The target is a DUF4272 domain-containing protein from the bacterium Halopseudomonas gallaeciensis. DUF stands for "domain of unknown function", and the sequence used here may be only one domain of the full protein. The binder is a minibinder of 67 residues. Every structure and every outcome in these notes is computed; none comes from a binding experiment.

The target sequence: MEQEDDFELKPRDSAATSQRVLALLAVIGRVHEDPPERVTSWVRENSIAKYFSNEESKYFFKTEITFQEKQNFSWRAESVVSLIWALGGLEEFPNLDEQFDIYATELVVRAINDPEKFLLNARLRPFEEIEEKESDMHHQHWKIRDAQLFQKTMPDELDPGIVYERRYALSWLVGYGECWDDVPTDT

The starting binder sequence: METLKEKVERVKRVTKEVMEDLGYSDDQEEVYEEVKKRLKEEGKDELDDFAYFAILYYLYRYKNNNI

Predicted structure:
């Protein structure tokens, strides 16, 4: 079957990207609060749940979340790094060897305190910059996979979890995957 | 008036101070309520949604980093 039109990437726009940031902030907040009273109220008050992926919705509304779920969703903070960089919230893309404090970012302060205004004002960097960053992150991820495959020493400047998450978000942004849950990660 | 950067730094500082003072207590509610109290005593802002999210995140991080 010819898939040329199906393989054409359709980059996500500023609205989709800002909605994705809000959804991610909610699922990350769920990790940190048990029971999640305030985070759940924020989600309901601001109609955030409509931005959840299917997997996020299943996770967020569970009565109890597992340790593994907490680990997995805590790493989503690194996906947010890529998206807030793409939205102009960071001047430089942070180093890949240390987790970034997204709560030290003015854009995140605004997103949490006024989601409606954050959504209205969202503006992506020029697509060429985003595409170039995705390509670079793809290459960094290849270095990690190469080291794992051939049992080489992992480069000190690359944290595998950071690279995975930041590449995932950039790949989603440039158009990979039908949805957030479906971004290819083995290429 | 406090800038967003100053607010972030203040929330982060107070959270760290409380964690140190309470001996890195496992009681998240106890630590959270003490952070709230000290931030209110500094008289800058009532706690907004950002402060709530940030306090919980920093508690999670400091607890994990001290193990």
């Amino acid at each position: 079957m010819e898939q040329e039109d199906d393989f054409e990437l359709k980059p996500r726009d500023s609205a989709a990207t800002s909605q994705r940031v809000l959804a991610l902030l909610a699922v990350i907040g769920r990790v940190h609060e048990d029971p999640p009273e305030r985070v759940t109220s924020w989600v309901r008050e601001n109609s955030i749940a409509k931005y959840f992926s299917n997997e996020e919705s299943k996770y967020f509304f569970k009565t109890e979340i597992t340790f593994q779920e907490k680990q997995n969703f805590s790493w989503r903070a690194e996906s947010v790094v890529s998206l807030i960089w793409a939205l102009g919230g960071l001047e430089e893309f942070p180093n890949l060897d240390e987790q970034f404090d997204i709560y030290a970012t003015e854009l995140v302060v605004r997103a949490i305190n006024d989601p409606e205004k954050f959504l209205l004002n969202a503006r992506l960097r020029p697509f060429e910059e985003i595409e170039e960053k995705e390509s670079d992150m793809h290459h960094q991820h290849w270095k990690i996979r190469d080291a794992q495959l051939f049992q080489k020493t992992m480069p000190d400047e690359l944290d595998p979890g950071i690279v995975y998450e930041r590449r995932y978000a950039l790949s989603w942004l440039v158009g990979y995957g039908e949805c957030w849950d479906d971004v290819p990660t083995d290429t | 008036m406090e800038t967003l950067k100053e607010k972030v730094e203040r929330v982060k500082r107070v959270t760290k101070e409380v964690m140190e003072d309470l001996g890195y207590s496992d009681d998240q509610e106890e630590v959270y309520e003490e952070v709230k109290k000290r931030l209110k005593e500094e008289g800058k802002d009532e706690l907004d949604d950002f402060a709530y999210f940030a306090i919980l995140y920093y508690l999670y991080r400091y607890k994990n980093n001290n193990i």

The site on the target is built from helices and the loops beside them. One part runs from Gly29 through Val31 and His32 into a loop holding Glu33, Asp34 and Pro35, then on to Arg38, Val39 and Trp42. The other begins with the loop residues Asp101, Tyr103 and Ala104 and continues into a helix with Glu106, Val109, Arg110, Ile112 and Asn113. The surface is therefore mixed: greasy and aromatic patches sit among several acidic groups, two arginines and an asparagine.

The starting binder meets this site mostly with its third helix. Its Phe50 and Phe53 lie against the greasy patches, its Asp49 forms a salt bridge with target Arg38, and its Tyr52 hydrogen-bonds to target Glu33. Just before that helix, the binder's Asp48 hydrogen-bonds to target Asn113. Helix 1 adds Leu4, Val8 and Lys12, and helix 2 adds Gln28. This design is the first template, and each step below is compared with the template of the moment.

The first step puts isoleucine in place of Phe53, in the middle of helix 3. Under this substitution, predicted binding to the target is worse, and the template stays as it is. Phe53 touches target Val39, Trp42, Tyr103 and Ile112; Ile53 keeps only Tyr103 and Ile112. A plausible reading is that the smaller side chain gives up greasy contact here and finds nothing to replace it.

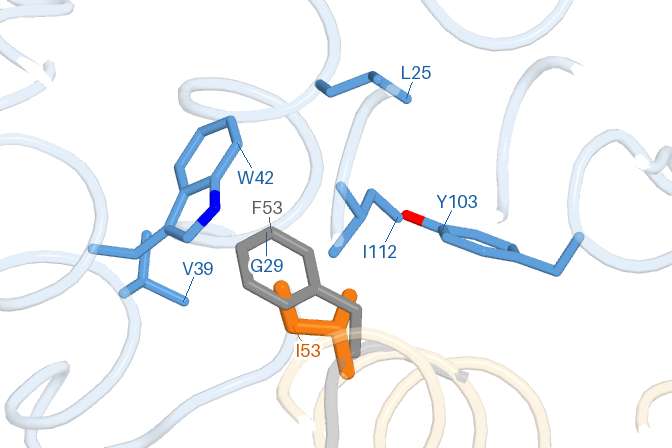
Isoleucine in place of Phe53, with the old side chain in gray, the new one in orange and target residues Leu25, Gly29, Val39, Trp42, Tyr103 and Ile112 in blue. The close-ups each come from a single predicted structure, whose polar contacts are dashed; the text follows the consensus of the predictions, so the two can differ.

The next step puts methionine in place of Leu56, also on helix 3. The methionine form of the binder is predicted to grip the target more tightly, and it becomes the new template. Leu56 rests against target Glu33, a charged residue that offers a greasy side chain little. Met56 contacts target His32 instead, and that exchange of partners may be what helps.

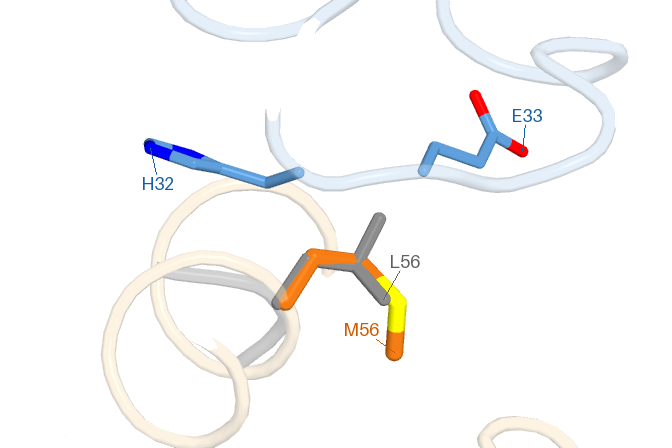
Methionine in place of Leu56, shown with target residues His32 and Glu33.

Two substitutions now come together: leucine in place of Asp48, in the loop before helix 3, and tyrosine in place of Met56. Following them, this binder is expected to bind the target far less tightly, so the template is kept. Tyr56 still contacts target His32, but Leu48 loses the hydrogen bond to target Asn113 and nearly all contact with it. Neighboring Leu47 picks up Val109 and Asn113, while Val8, Lys12 and Gln28 each lose a contact. Losing a polar partner for Asn113 is a likely part of the cost, though this step can't divide the blame between the two changes.

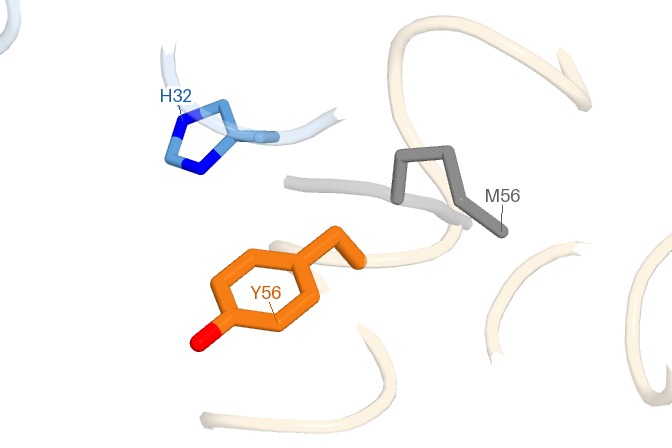
Tyrosine in place of Met56, shown with target residue His32.

The following step combines arginine in place of Lys5, on helix 1, with valine in place of Ala54, on helix 3. Under this pair, predicted binding to the target is worse, and the template is unchanged. Position 5 goes from a marginal contact with target Glu106 to none that is steady. Val54 touches target Tyr103 just as Ala54 does. Elsewhere, Val8 loses target Ala104, Lys12 loses its salt bridge with Asp101, and Tyr58 loses its packing against Asp101. The pair leaves open which change matters.

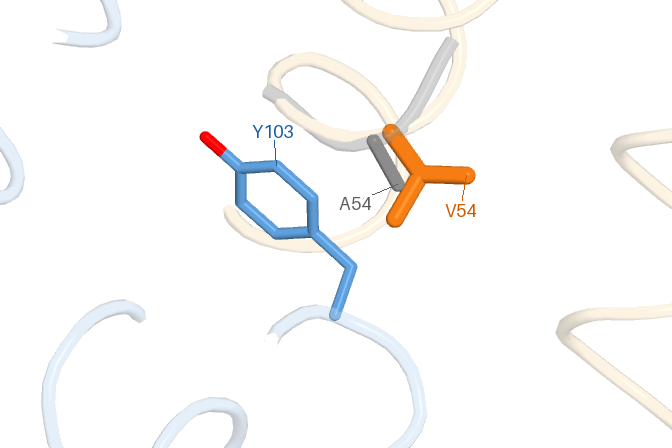
Valine in place of Ala54, shown with target residue Tyr103.

Three substitutions arrive at once in the next step: valine in place of Leu4, lysine in place of Gln28, and glutamine in place of Tyr57. The triple-substituted form of the binder is predicted to grip the target less tightly, and the template stays. Val4 keeps target Glu106 and adds Val109. Gln57 keeps His32 and Tyr103 and gains a hydrogen bond to His32. Lys28 still hydrogen-bonds to the backbone of His32 but no longer to that of Asp34. That lost bond is the only contact given up, yet the three changes can't be separated here.

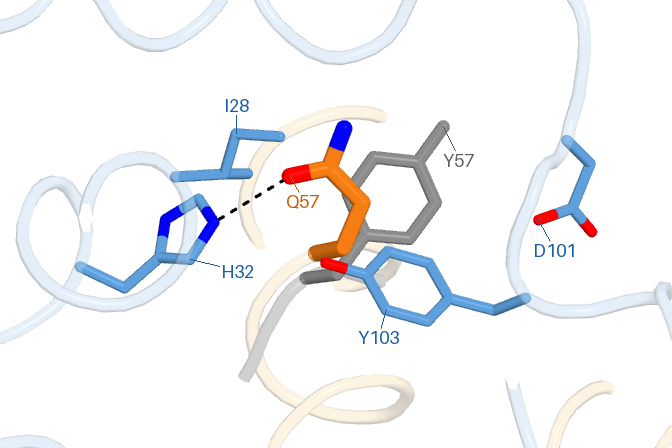
Glutamine in place of Tyr57, shown with target residues Ile28, His32, Asp101 and Tyr103.

Now valine in place of Ala54 is tried by itself. Following this substitution, the binder is expected to bind the target less tightly, and the template is kept. So valine at 54 is enough to bring a loss without any change at Lys5. Its own contact with target Tyr103 persists, and Phe53 regains Tyr103, but Val8 again loses Ala104 and Tyr58 again loses its packing on Asp101. Valine is bulkier than alanine, and the extra size may disturb the fit around it.

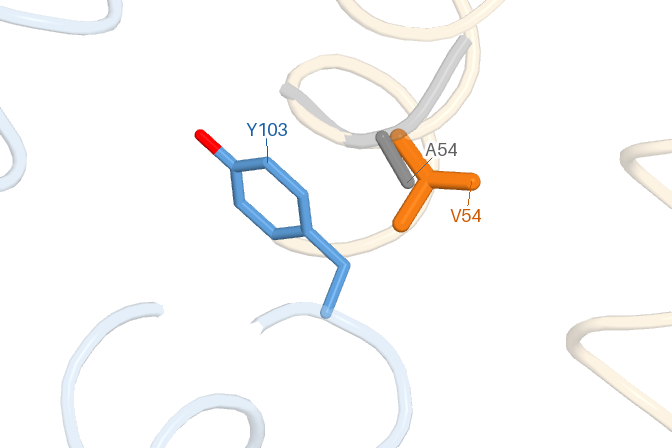
Valine alone in place of Ala54, shown with target residue Tyr103.

Valine in place of Leu4, on helix 1, is also tested alone. Under this substitution, predicted binding to the target is essentially unaffected, and the template stays. Leu4 touches target Glu106; Val4 touches Glu106 and Val109. Both side chains are greasy and similar in size, which probably explains why the swap matters so little.

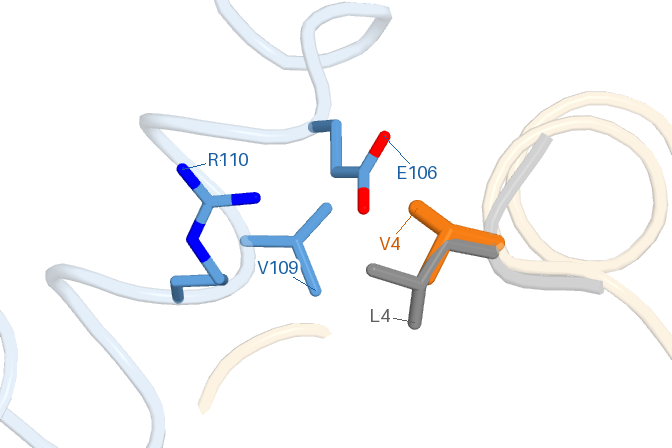
Valine in place of Leu4, shown with target residues Glu106, Val109 and Arg110.

The next step pairs arginine in place of Lys37, on helix 2, with arginine in place of Leu59, on helix 3. This double-arginine form of the binder is predicted to grip the target more tightly, and it becomes the new template. Position 37 has no steady target contact before or after. Leu59 has none either, whereas Arg59 hydrogen-bonds to the backbone of target His32. Gln28 shifts in turn, leaving that backbone for the backbone of Pro35 and packing on Glu33. A polar side chain may simply suit position 59 better than a greasy one that touches nothing, but the two changes are not separated.

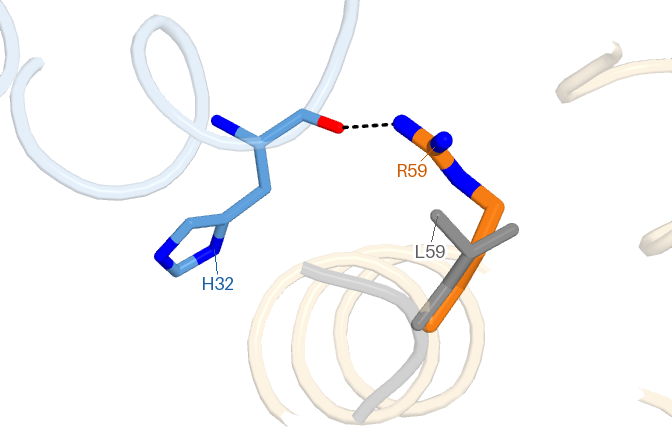
Arginine in place of Leu59, shown with target residue His32.

Valine in place of Leu4 returns in this new template, where Leu4 contacts both Glu106 and Val109 of the target. Following the substitution, this binder is expected to bind the target about as tightly as the template, which is kept. Val4 holds on to Glu106 and lets go of Val109. The contact that valine gained in the earlier background is lost in this one, and the outcome is level both times, so Val109 does not seem to depend on this position.

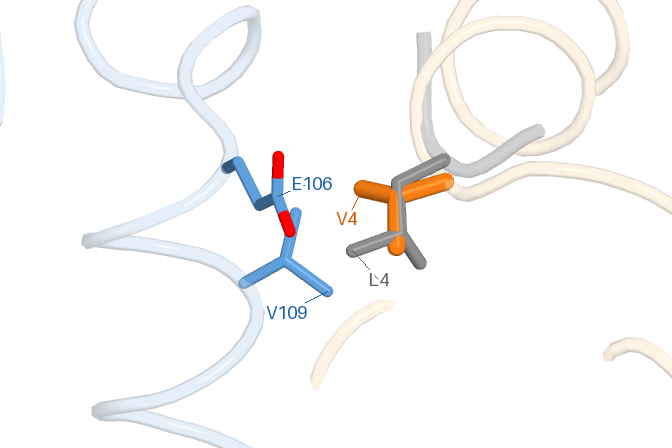
Valine in place of Leu4 in the newer template, shown with target residues Glu106 and Val109.

Glutamine in place of Tyr57 now gets its own test. Under this substitution, predicted binding to the target is about the same, and the template remains. Gln57 keeps its contacts with target His32 and Tyr103 and adds a hydrogen bond to Asp101, while Met56 loses His32. The new polar contact may offset what the aromatic ring provided.

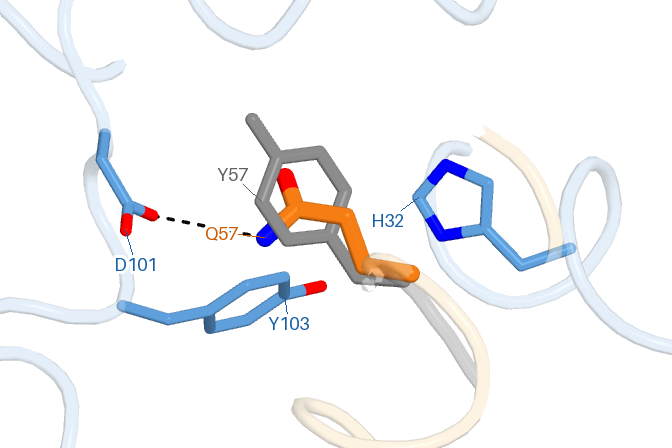
Glutamine in place of Tyr57, shown with target residues His32, Asp101 and Tyr103.

Further along helix 3, glutamine takes the place of Arg61. The glutamine form of the binder is predicted to grip the target about as tightly, so the template stays. Arg61 makes only a marginal contact with target Asp101 in this template, and Gln61 makes no steady one. With so little contact at stake, a level result is unsurprising, even though Arg59 also loses its bond to the backbone of His32.

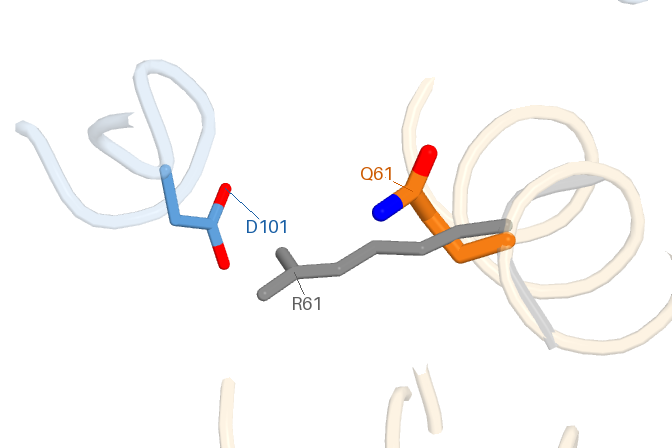
Glutamine in place of Arg61, shown with target residue Asp101.

Another triple follows: lysine in place of Leu47, glutamine in place of Asp48, and glutamine in place of Arg59. Following these changes, this binder is expected to bind the target far less tightly, and the template is kept. The prediction no longer settles on a reliable placement of the binder, so there are no new contacts to interpret. What is put at risk is clear from the template: Asp48 bonds to target Asn113, Arg59 bonds to the backbone of His32, and Leu47 has no steady contact. Which change does the damage remains open.

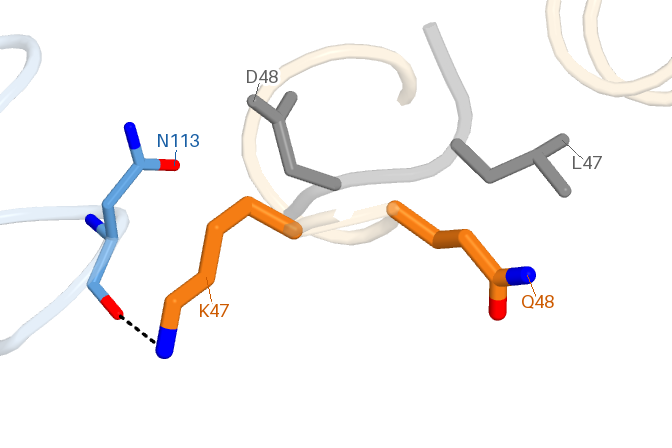
Lysine in place of Leu47 and glutamine in place of Asp48, shown with target residue Asn113.

Serine in place of Arg59 tests that position alone. Under this substitution, predicted binding to the target is about the same, and the template does not change. Ser59 has no steady target contact, so the bond to the backbone of His32 disappears from this position. Gln28 takes up a bond to that same backbone, giving up the one to Pro35, and Met56 loses His32. The replacement bond from Gln28 may be why the loss costs so little.

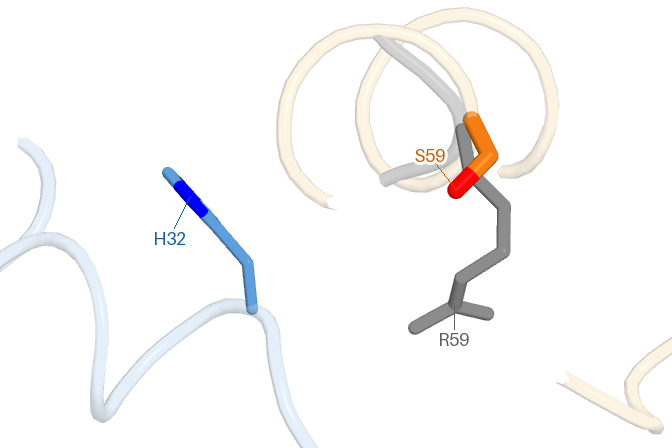
Serine in place of Arg59, shown with target residue His32.

Next, lysine takes the place of Tyr58, on helix 3. The lysine form of the binder is predicted to grip the target about as tightly, and the template stays. Tyr58 hydrogen-bonds to target Asp101 and packs on it; Lys58 forms a salt bridge with the same residue. Either side chain gives the acidic Asp101 a suitable partner, which probably accounts for the even outcome.

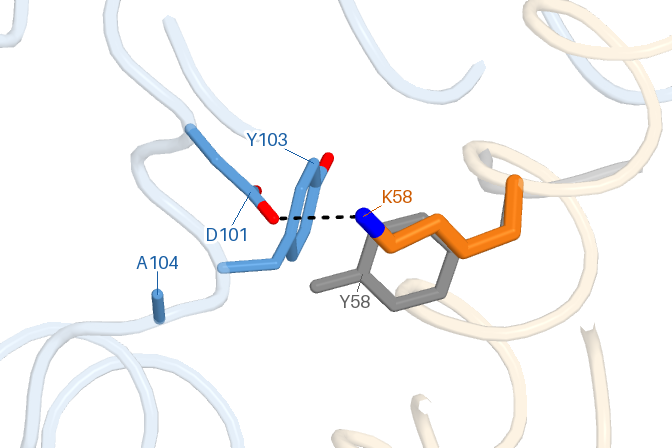
Lysine in place of Tyr58, shown with target residues Asp101, Tyr103 and Ala104.

Leucine in place of Asp48 is now tried without any companion. Following this substitution, this binder is expected to bind the target far less tightly, and the template is kept. Leu48 still packs on target Asn113 but cannot hydrogen-bond to it through its side chain, and Arg59 loses its bond to the backbone of His32. Since serine at 59 loses that second bond at little cost, the missing partner for Asn113 is the likelier cause.

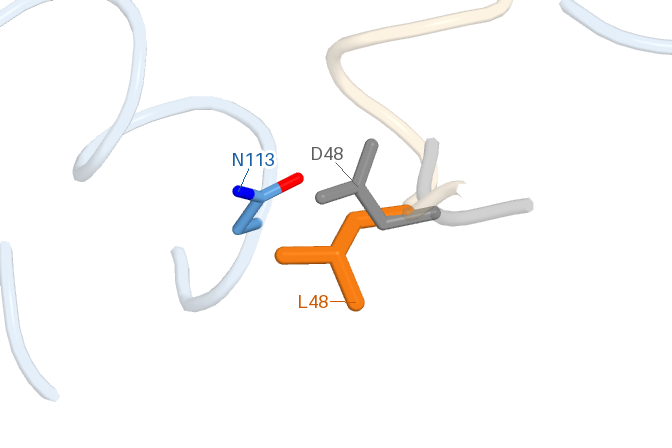
Leucine alone in place of Asp48, shown with target residue Asn113.

The next step makes three substitutions on helix 3: tyrosine in place of Phe50, isoleucine in place of Phe53, and leucine in place of Tyr60. Under this trio, predicted binding to the target is better, and the design becomes the new template. Tyr50 keeps every contact of Phe50 and adds a hydrogen bond to the backbone of target Tyr103. Ile53 drops Val39 and Trp42 but reaches Gly29, His32 and Tyr103 while keeping Ile112. Leu60 keeps His32 and loses Val31. Around them, Arg61 gains a salt bridge with Asp101, and Gln28 loses its contacts with Glu33 and Pro35. Tyrosine's added polar contact is an attractive explanation, but the gain belongs to the trio.

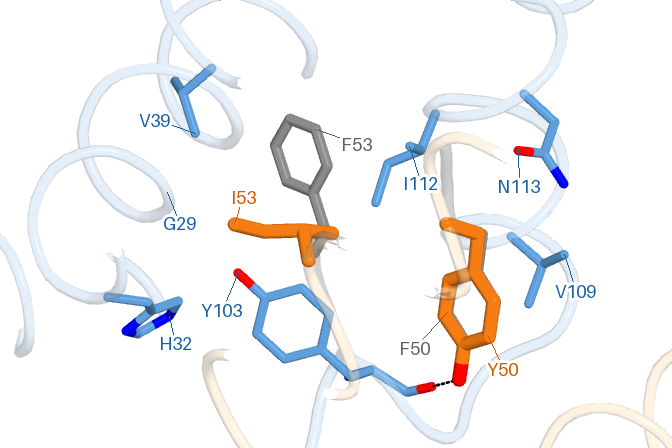
Tyrosine in place of Phe50 and isoleucine in place of Phe53, shown with target residues Gly29, His32, Val39, Tyr103, Val109, Ile112 and Asn113.

Phenylalanine in place of Tyr50 is then combined with glutamine in place of Tyr57. This form of the binder is predicted to grip the target far less tightly, and the template stays. Phe50 retains the packing but not the bond to the backbone of Tyr103, and Gln57 keeps both of its contacts. The wider change is at Ile53, which loses Gly29, His32 and Ile112. Glutamine at 57 was harmless alone in the earlier template, so suspicion leans toward position 50, but the pair is not resolved.

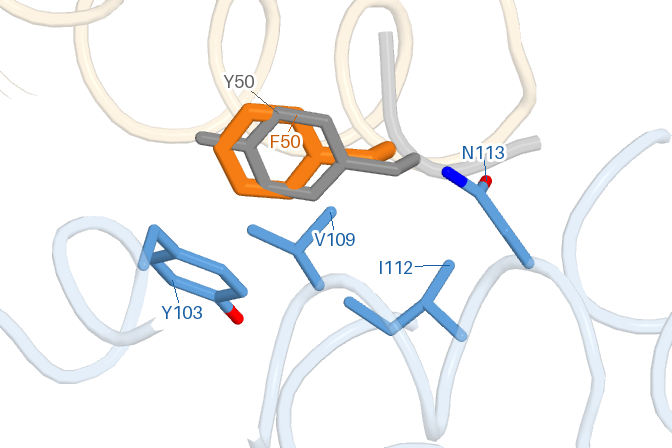
Phenylalanine in place of Tyr50, shown with target residues Tyr103, Val109, Ile112 and Asn113.

Finally, arginine in place of Lys7, on helix 1, joins tryptophan in place of Tyr50. Following these substitutions, this binder is expected to bind the target about as tightly as the template, which is kept. Position 7 changes from a marginal contact with target Asn113 to none that is steady. Trp50 keeps the bond to the backbone of Tyr103 and the packing on Val109 and Ile112, losing only the packing on Tyr103. Another large aromatic side chain with a polar group seems to be tolerated here.

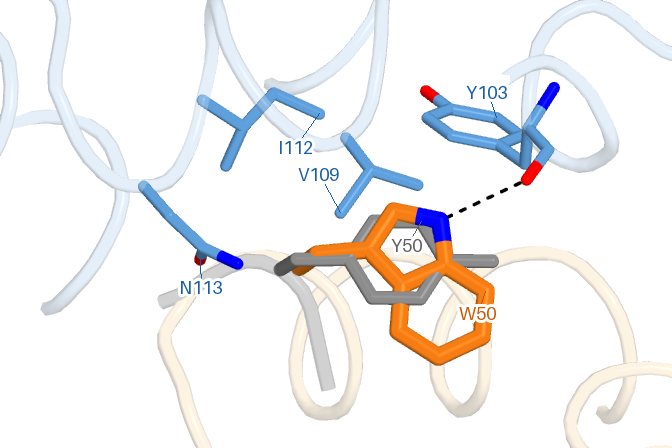
Tryptophan in place of Tyr50, shown with target residues Tyr103, Val109, Ile112 and Asn113.

The best design is therefore the one that carries Met56, Arg37, Arg59, Tyr50, Ile53 and Leu60. It is predicted to bind far better than the starting binder, and its modelled interface is a confident one.

The final binder sequence: METLKEKVERVKRVTKEVMEDLGYSDDQEEVYEEVKRRLKEEGKDELDDYAYIAIMYYRLRYKNNNI

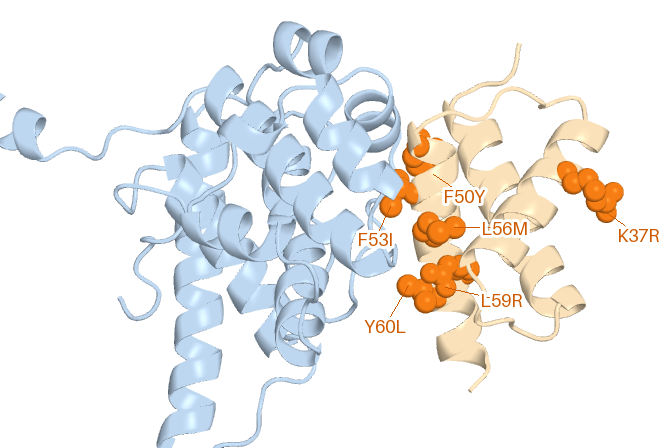
The whole final complex, with the target in pale blue, the binder in pale orange and the side chains that differ from the start as orange spheres.

What does this target want from a binder? The predictions favor, above all, an acidic side chain at binder position 48 to hydrogen-bond with target Asn113. Leucine there is far worse even alone, and glutamine fails in company. Position 50 favors a large aromatic that packs on Val109 and Ile112, preferably one that also bonds to the backbone of Tyr103, as tyrosine and tryptophan do; the case against phenylalanine rests on a paired change. Position 54 favors small alanine over valine. Position 56 favors methionine, which meets His32, over leucine.

Position 53 depends on its surroundings: isoleucine loses to phenylalanine in the starting design, yet belongs to the winning trio later. Leucine at 60 is supported only as part of that trio. At 58, tyrosine and lysine both satisfy Asp101. Positions 4, 57, 59 and 61 tolerate the single changes tried, although leucine at 59 belongs to the weaker side of a paired comparison. Lysine at 28 deserves caution, since it appears only in a losing triple. Asp49 and Tyr52, which engage Arg38 and Glu33, are never varied, so their contacts are reasonable to keep but their importance is untested. The pattern to avoid is a greasy side chain facing Asn113, or extra bulk at position 54.